A nanobody against a DUF4286 domain-containing protein

The target, a DUF4286 domain-containing protein, has the sequence: MIIYNVTIKVSPEINLDWLIWMKEIHIPGILDTGLFHDYRMSRLLEQDDTDGPTYTVQYYTDSYENYQTYLQEYAAKFRELSFDMWGDNFVAFRTVMQVV

The starting binder, a nanobody (VHH), has the sequence: QGQLVESGGGLVQPGGSLRLSCADAGDFSSTSILAWYRQAPGKERELVARIFSEVVTKYADFVKGRFTISRDNAKSTLYLQMNSLKPEDTAMYYCARLDFRGGFLSEPDYWGQGTRVTVSA

In silico complex, binder last:
């Protein structure tokens, strides 16, 4: 089991609109690639939220090859759209993990 | 696929103001981007402004704070408040709906008739 984890800090003023977009558009778009079969979205607790909340989105796949295909064919396009929509109002950090 | 109807154009002196409206016979989706485009004679159609929400907007560089886009989802209406108008703003103005497909923003599928804005000295 491979987990593609994205950690995102969003500004307070876009938070609600960003959540709607994540749930209705962005996450469904990533799942529509067929490369991930499920996701989990969470808010990080016990963080300095002065500049806004921090979330994680974890995308699940059984294949490291599917993750590599996502990076090669989709990741840049989705990052460009996210920047075009939100500009400087969010920052993101990405990790890849294997369930042990 | 609704029909988009623009209104509120007219003749105005430089420095004047106009408010454009765009009505859709169907409901606006809360997940659609709405936009204003313009086309001057002999030029390509260009984005003026787009809006996802009252907080999430984007303007073309030539707007320079003079125009404000807004939407009223309850009335299915898009607005463009145009202040400090210049002769260069003379064009046909169109509203458009941009939908997301597979997570990516699409180009407009169709255009209305537009509303004419003329800014004359």
């Amino acid at each position: 089991m491979i987990i593609y984890n994205v950690t995102i800090k969003v500004s307070p003023e876009i938070n609600l609109d960003w959540l709607i977009w994540m749930k209705e558009i962005h996450i469904p778009g990533i799942l529509d690639t067929g490369l991930f079969h499920d996701y989990r979205m969470s808010r990080l607790l016990e963080q300095d939220d002065t500049d806004g909340p921090t979330y994680t989105v974890q995308y699940y796949t059984d294949s490291y090859e599917n993750y590599q295909t996502y990076l090669q064919e989709y990741a840049a396009k989705f990052r460009e759209l996210s920047f075009d929509m939100w500009g400087d109002n969010f920052v993101a950090f990405r990790t890849v993990m294997q369930v042990v | 696929q609704g029909q988009l109807v623009e209104s509120g154009g007219g003749l105005v002196q430089p420095g004047g103001s106009l408010r454009l409206s765009c009505a859709d016979a169907g409901d606006f989706s809360s997940t659609s981007i709405l936009a204003w485009y313009r086309q001057a004679p002999g030029k390509e159609r260009e984005l003026v402004a787009r809006i996802f929400s009252e907080v999430v907007t984007k303007y073309a560089d030539f707007v320079k704070g003079r125009f404000t886009i807004s939407r009223d989802n309850a009335k299915s209406t898009l607005y463009l408040q145009m202040n400090s108008l210049k002769p260069e703003d003379t064009a046909m103005y169109y509203c458009a709906r941009l939908d997301f497909r597979g997570g990516f923003l699409s180009e407009p599928d169709y255009w209305g008739q537009g509303t004419r804005v003329t800014v004359s000295a």

Residues are numbered sequentially along each chain, not by an antibody scheme. All structures and effects on binding here are computed, so they are plausible estimates rather than measurements.

The site is a helical surface where hydrophobic side chains lie among charged ones. In the binder's CDR2 loop, F52 rests against target D17, W21, M85 and W86, and S53 and V56 also meet D17, while binder R50 and K58 form salt bridges with target D84. CDR1 sets T31 against target E24 and I25, and I33 against target M85. From CDR3, F100 reaches target I25, L81 and M85, and F104 lies on target K77 and F78. Each mutant is made from the running best, initially this design, and compared with it.

The first mutant carries S53F in CDR2, and the modelled interaction gets weaker. Serine forms a hydrogen bond with target D17, whereas phenylalanine only leans against D17 and I20. The added nonpolar contact apparently does not repay taking a polar partner from a carboxylate, and serine stays.

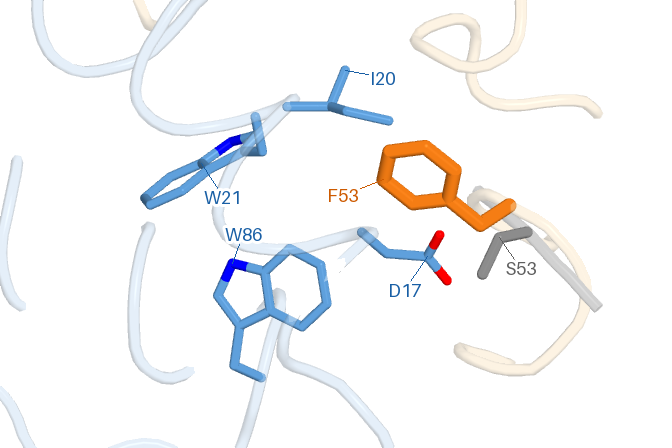
Binder edit S53F, with the old side chain in gray, the new one in orange, and target D17, I20, W21 and W86 in blue. These views use one predicted model apiece and draw its polar contacts as dashes; the description keeps to bonds found in a majority of the models.

With G102N in CDR3, the modelled interaction is essentially unchanged. Glycine only grazes target G29, D32 and F78, and asparagine makes a hydrogen bond to D32. Such a bond may gain little over those that both groups could make with water. The edit is not carried forward.

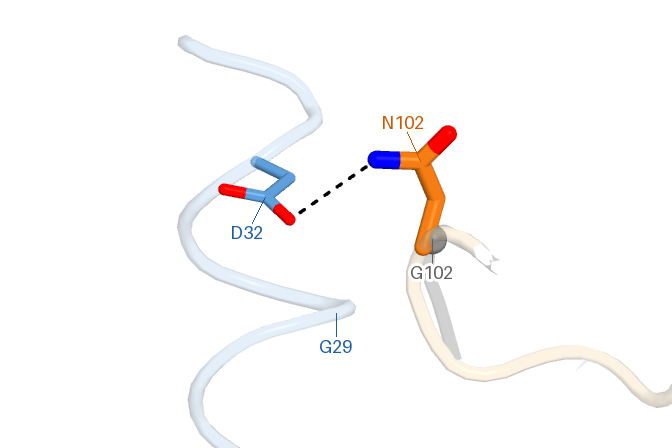
Binder edit G102N beside target G29 and D32.

Combining T31D, V56I and L105F makes the modelled interaction much weaker. Beforehand, binder T31 meets target E24 and I25, binder V56 meets target D17 and W86, and binder L105 skims target L81. The mutant cannot be placed reliably on the target, so there are no new contacts to read. An aspartate near target E24 could be repelled, but no single edit can be blamed.

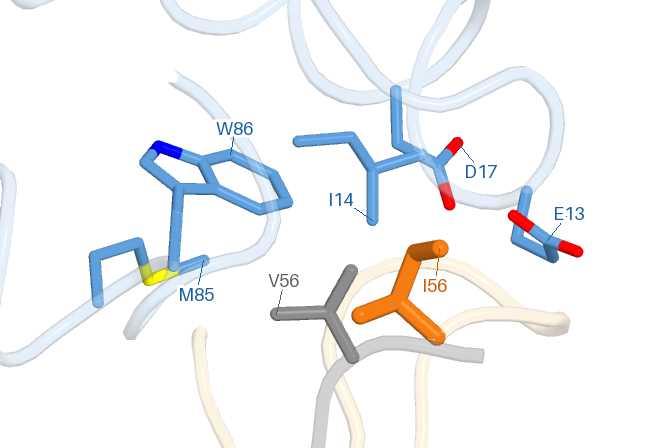
Binder edit V56I with target E13, I14, D17, M85 and W86.

V56S in CDR2 makes the modelled interaction stronger. Valine lies against target D17 and W86; serine keeps the W86 contact and adds a hydrogen bond to the backbone of target M85. Its neighbour V55 now settles against target I14 and D17, although binder F52 loses target D17 and binder F100 loses target L81. A small polar side chain seems to let this loop seat better. The mutant becomes the running best.

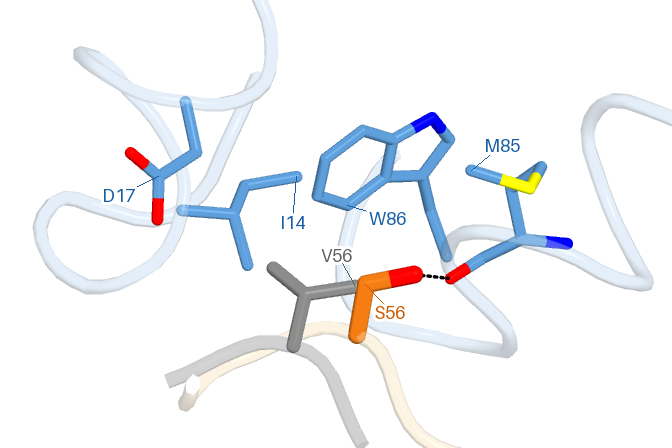
Binder edit V56S among target I14, D17, M85 and W86.

When R50N, G102P and L105I are made together, the modelled interaction gets far weaker. In the running best, R50 pairs with target D84, G102 brushes target G29, D32 and F78, and L105 rests on target L81. No dependable arrangement emerges for the mutant. Loss of the salt bridge and a proline's restriction of the CDR3 backbone are both possible causes, but the three edits cannot be separated.

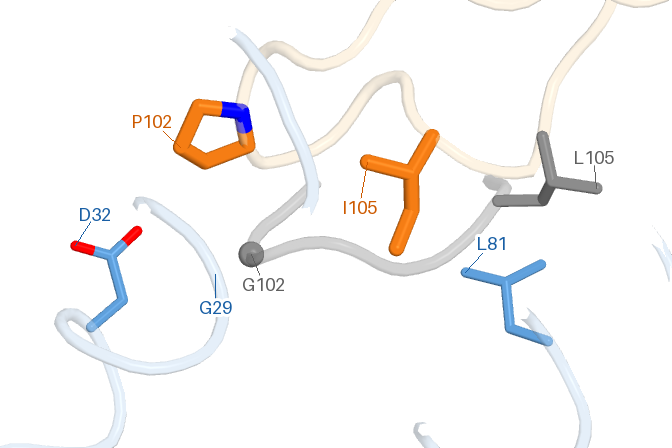
Binder edits L105I and G102P near target G29, D32 and L81, with the mutant laid onto the earlier design's pose.

The next mutant, G102A, has a weaker modelled interaction. Alanine makes only glancing contact with target Y74 and F78, in place of glycine's with G29, D32 and F78. Binder F104 leaves target K77 and F78, which may outweigh the return of binder F100 to target L81. Since the larger asparagine is tolerated here, simple crowding is an unlikely explanation. Glycine is retained.

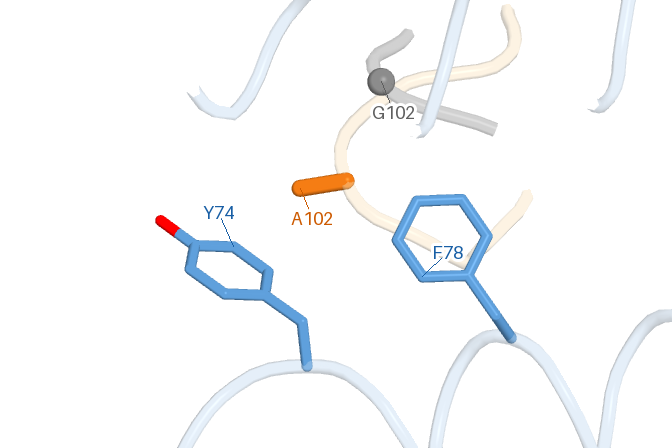
Binder edit G102A near target Y74 and F78, with the old binder laid onto the new pose.

With F104L in CDR3, the modelled interaction gets stronger. Leucine covers the same target residues as phenylalanine, K77 and F78, so an aromatic ring is not needed to reach them. Binder F100 also regains target L81, which suggests that the smaller hydrophobic side chain lets the rest of the loop fit more closely. F104L joins V56S in the running best.

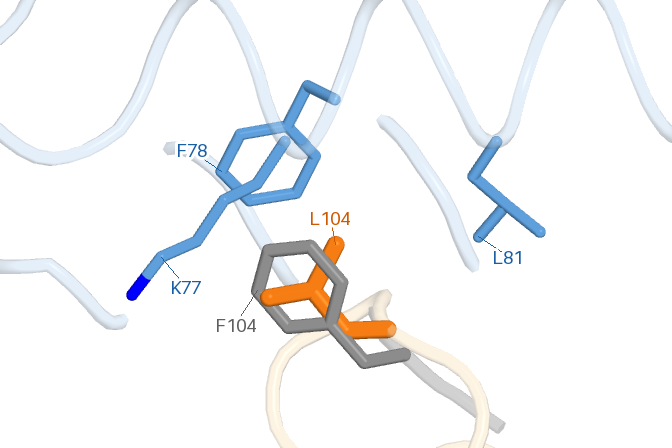
Binder edit F104L with target K77, F78 and L81.

G103S, one position along, leaves the modelled interaction much weaker. Glycine sits in faint contact with target I25, G29, F78 and L81, while serine finds no lasting partner. Binder F100 comes away from target L81 and M85, and binder T31 from target I25. Glycine probably matters for the close approach or backbone shape that it permits, and it is kept.

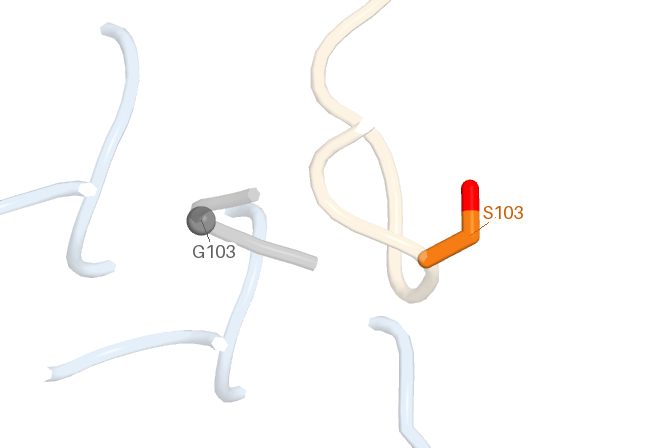
Binder edit G103S, with the old binder laid onto the new pose and no target residue near enough to be drawn.

Back in CDR2, S56I makes the modelled interaction weaker. Isoleucine touches target I14, D17 and W86, but its side chain cannot form serine's hydrogen bond to the backbone of target M85. It also appears to displace binder V55, which loses target I14 and D17. A new hydrogen bond from binder R50 to the backbone of target D84 does not make up the difference.

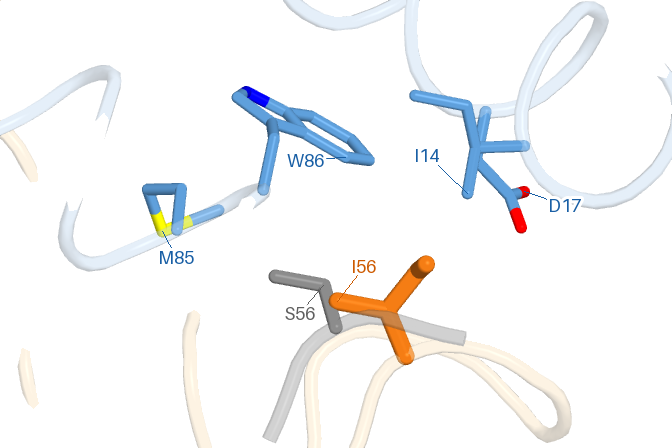
Binder edit S56I among target I14, D17, M85 and W86.

In the G103E mutant, the modelled interaction is far weaker. Glutamate makes a definite contact with target L81, which glycine only skims. Binder F100, however, shifts off target L81 and M85 toward P28, G29 and D32. As with serine, a side chain at position 103 seems to cost F100 its hydrophobic seat.

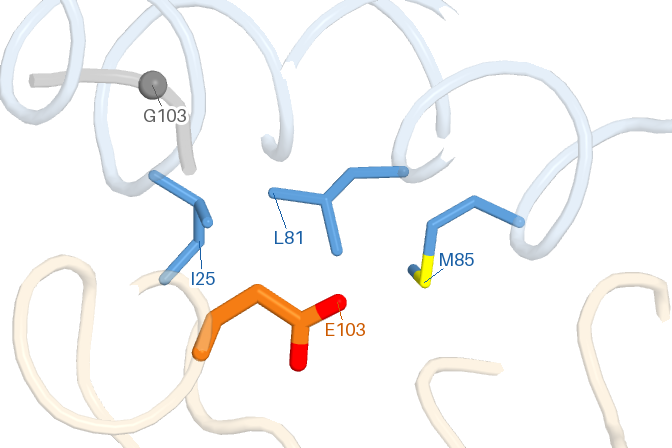
Binder edit G103E with target I25, L81 and M85, the old binder laid onto the new pose.

F100H in CDR3 gives a much weaker modelled interaction. Phenylalanine spans target I25, L81 and M85, whereas histidine holds no stable contact with the target. Both side chains are flat rings, but histidine is smaller and more polar, and is presumably a poor match for this nonpolar patch.

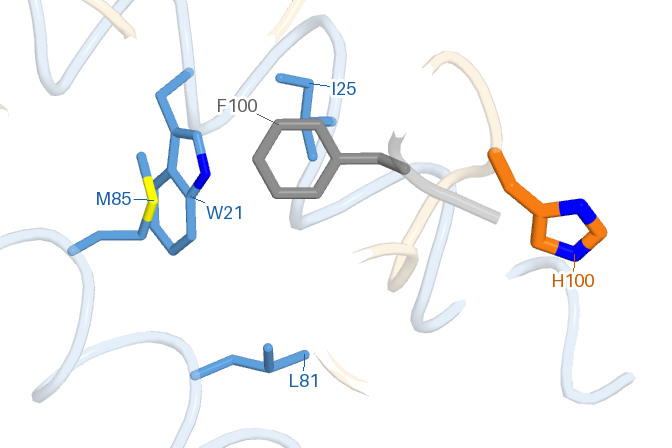
Binder edit F100H with target W21, I25, L81 and M85.

T31N, R50E and L104V come together in one mutant, and the modelled interaction gets far weaker. The original residues meet target E24 and I25, D84, and K77 and F78, respectively; the mutant's position is too uncertain to assign contacts. R50E would put a negative charge beside target D84, a plausible cause, though the other edits may contribute.

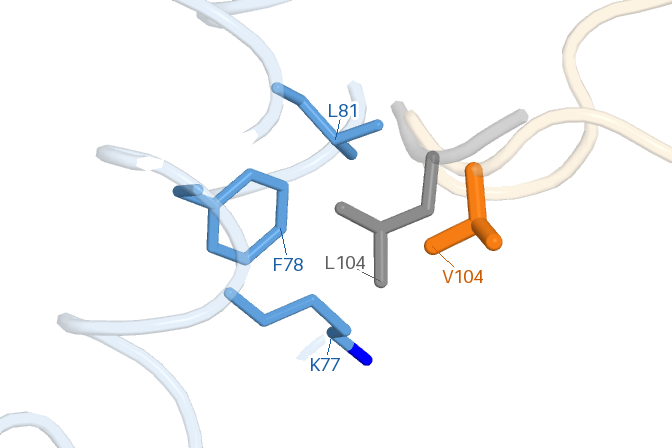
Binder edit L104V with target K77, F78 and L81.

With F100R, the modelled interaction becomes much weaker. Arginine retains target I25 but gives up L81 and M85, and the salt bridge between binder R50 and target D84 disappears as well. Taken with histidine, this suggests that the patch accepts polar or charged groups poorly. The running best still carries only V56S and F104L.

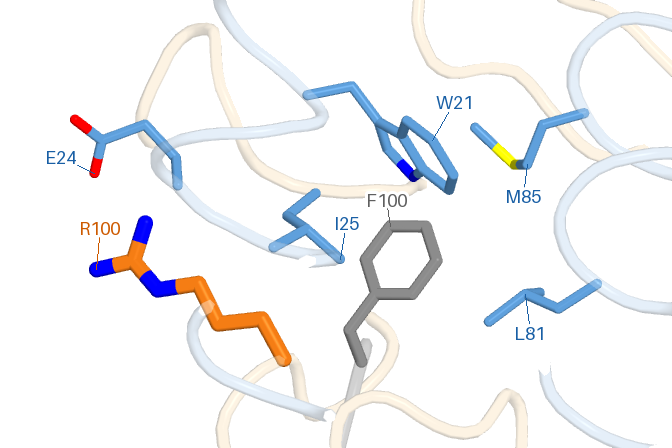
Binder edit F100R with target W21, E24, I25, L81 and M85.

Combining S30R, F52W and D99E makes the modelled interaction stronger. In CDR1, S30 has no regular partner, whereas arginine lies along target I20 and forms a salt bridge with target E24. In CDR2, F52 at this stage touches target W21, I25, M85 and W86, and the larger tryptophan keeps these while reaching D17. Binder position 99 makes no steady contact before or after, and binder T31 loses target I25. The contacts point to R30 and W52, but no edit is tested alone. All three enter the running best.

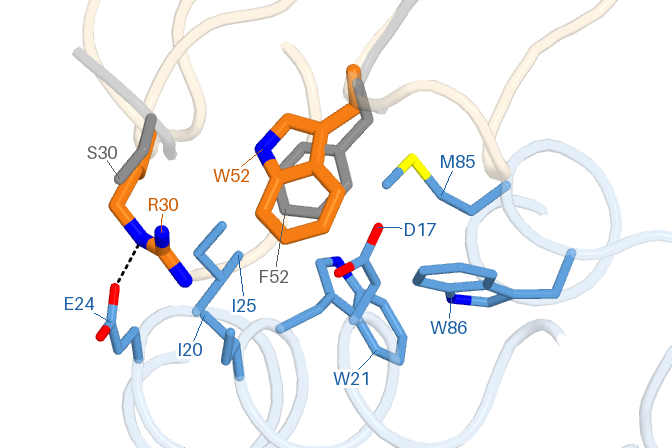
Binder edits F52W and S30R with target D17, I20, W21, E24, I25, M85 and W86.

On this background, F100L makes the modelled interaction weaker. Leucine touches target W21 and I25 but misses L81 and M85, and binder W52 loses target I25. Hydrophobic character alone therefore seems insufficient, and the reach of the phenyl ring probably matters too. Phenylalanine stays.

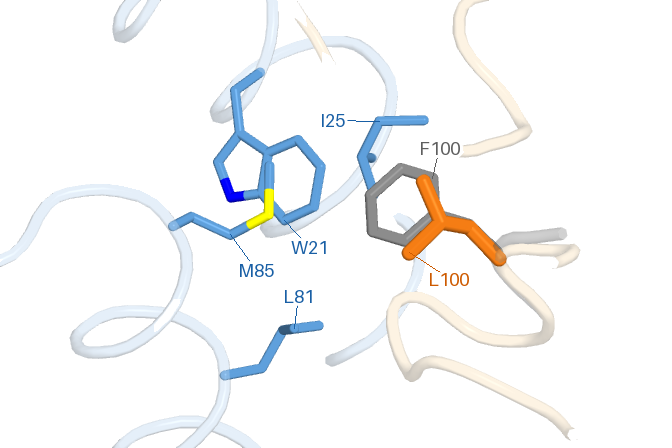
Binder edit F100L with target W21, I25, L81 and M85.

The S56L mutant shows a much weaker modelled interaction. Leucine lies against target M85 and W86 without serine's hydrogen bond to the backbone, and binder V55 again loses target I14 and D17. Valine, isoleucine and leucine all fare worse than serine, consistent with a position that favors a small hydrogen-bonding side chain.

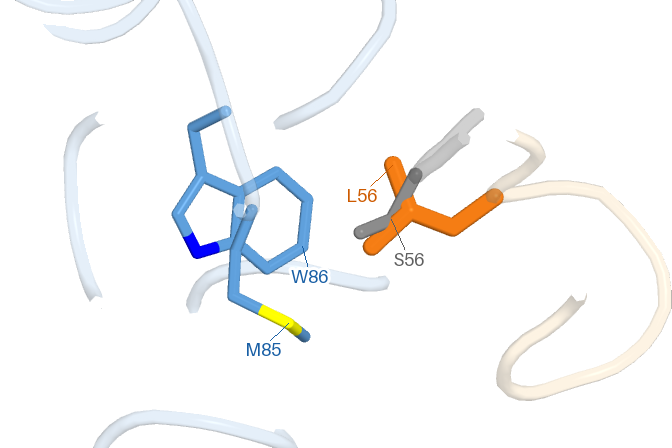
Binder edit S56L beside target M85 and W86.

When G103S is made again on the present running best, the modelled interaction gets weaker. In place of glycine's light contacts, serine now rests on target K77 and F78, but binder L104 loses those same residues, and binder K58 no longer lies as closely against target D84. The penalty is smaller than before, yet in both cases serine appears to dislodge a hydrophobic neighbour in CDR3. The edit is dropped.

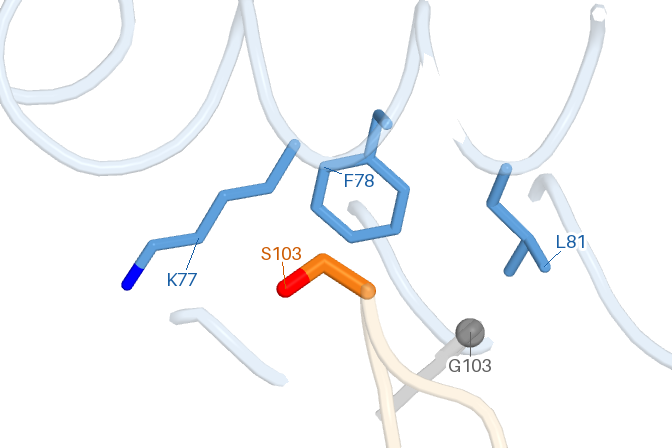
Binder edit G103S with target K77, F78 and L81, the old binder laid onto the new pose.

The best design overall carries S30R, F52W, V56S, D99E and F104L. Its modelled interaction is much stronger than that of the starting binder, and its interface is predicted with confidence.

Its sequence is: QGQLVESGGGLVQPGGSLRLSCADAGDFSRTSILAWYRQAPGKERELVARIWSEVSTKYADFVKGRFTISRDNAKSTLYLQMNSLKPEDTAMYYCARLEFRGGLLSEPDYWGQGTRVTVSA

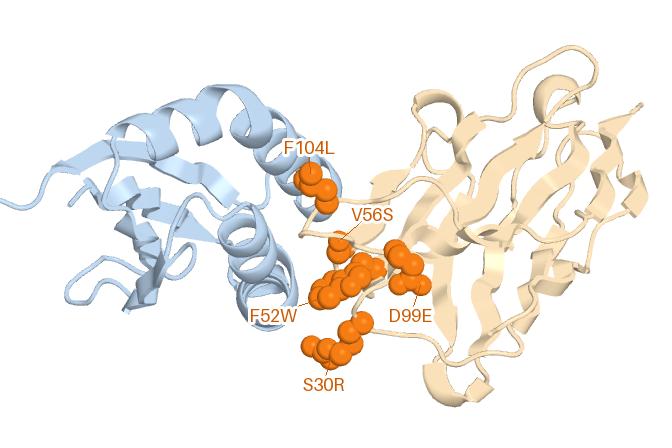
The whole final complex, with the target in pale blue, the binder in pale orange, and the side chains that differ from the start as orange spheres.

Against this target, the predictions favor a hydrophobic centre with well-placed polar partners around it. Binder position 52 supplies a large aromatic ring over target W21, I25, M85 and W86. Position 100 does best with phenylalanine across target I25, L81 and M85, and position 104 with leucine on target K77 and F78. Serines at binder 53 and 56 provide hydrogen bonds to target D17 and the M85 backbone, with binder V55 seated on target I14 and D17. Positive side chains meet the acidic rim: binder R30 pairs with target E24, and binder R50 and K58 with target D84. The support for R30 and W52 is joint, R50 is changed only alongside other edits, and K58 is untested.

The predictions disfavor phenylalanine at binder 53, aliphatic side chains at 56, and histidine, arginine or leucine at 100. They also argue for keeping glycine at 103 and avoiding alanine at 102. These glycines make little direct contact, yet replacing them can pull the hydrophobic residues of CDR3 away from their partners.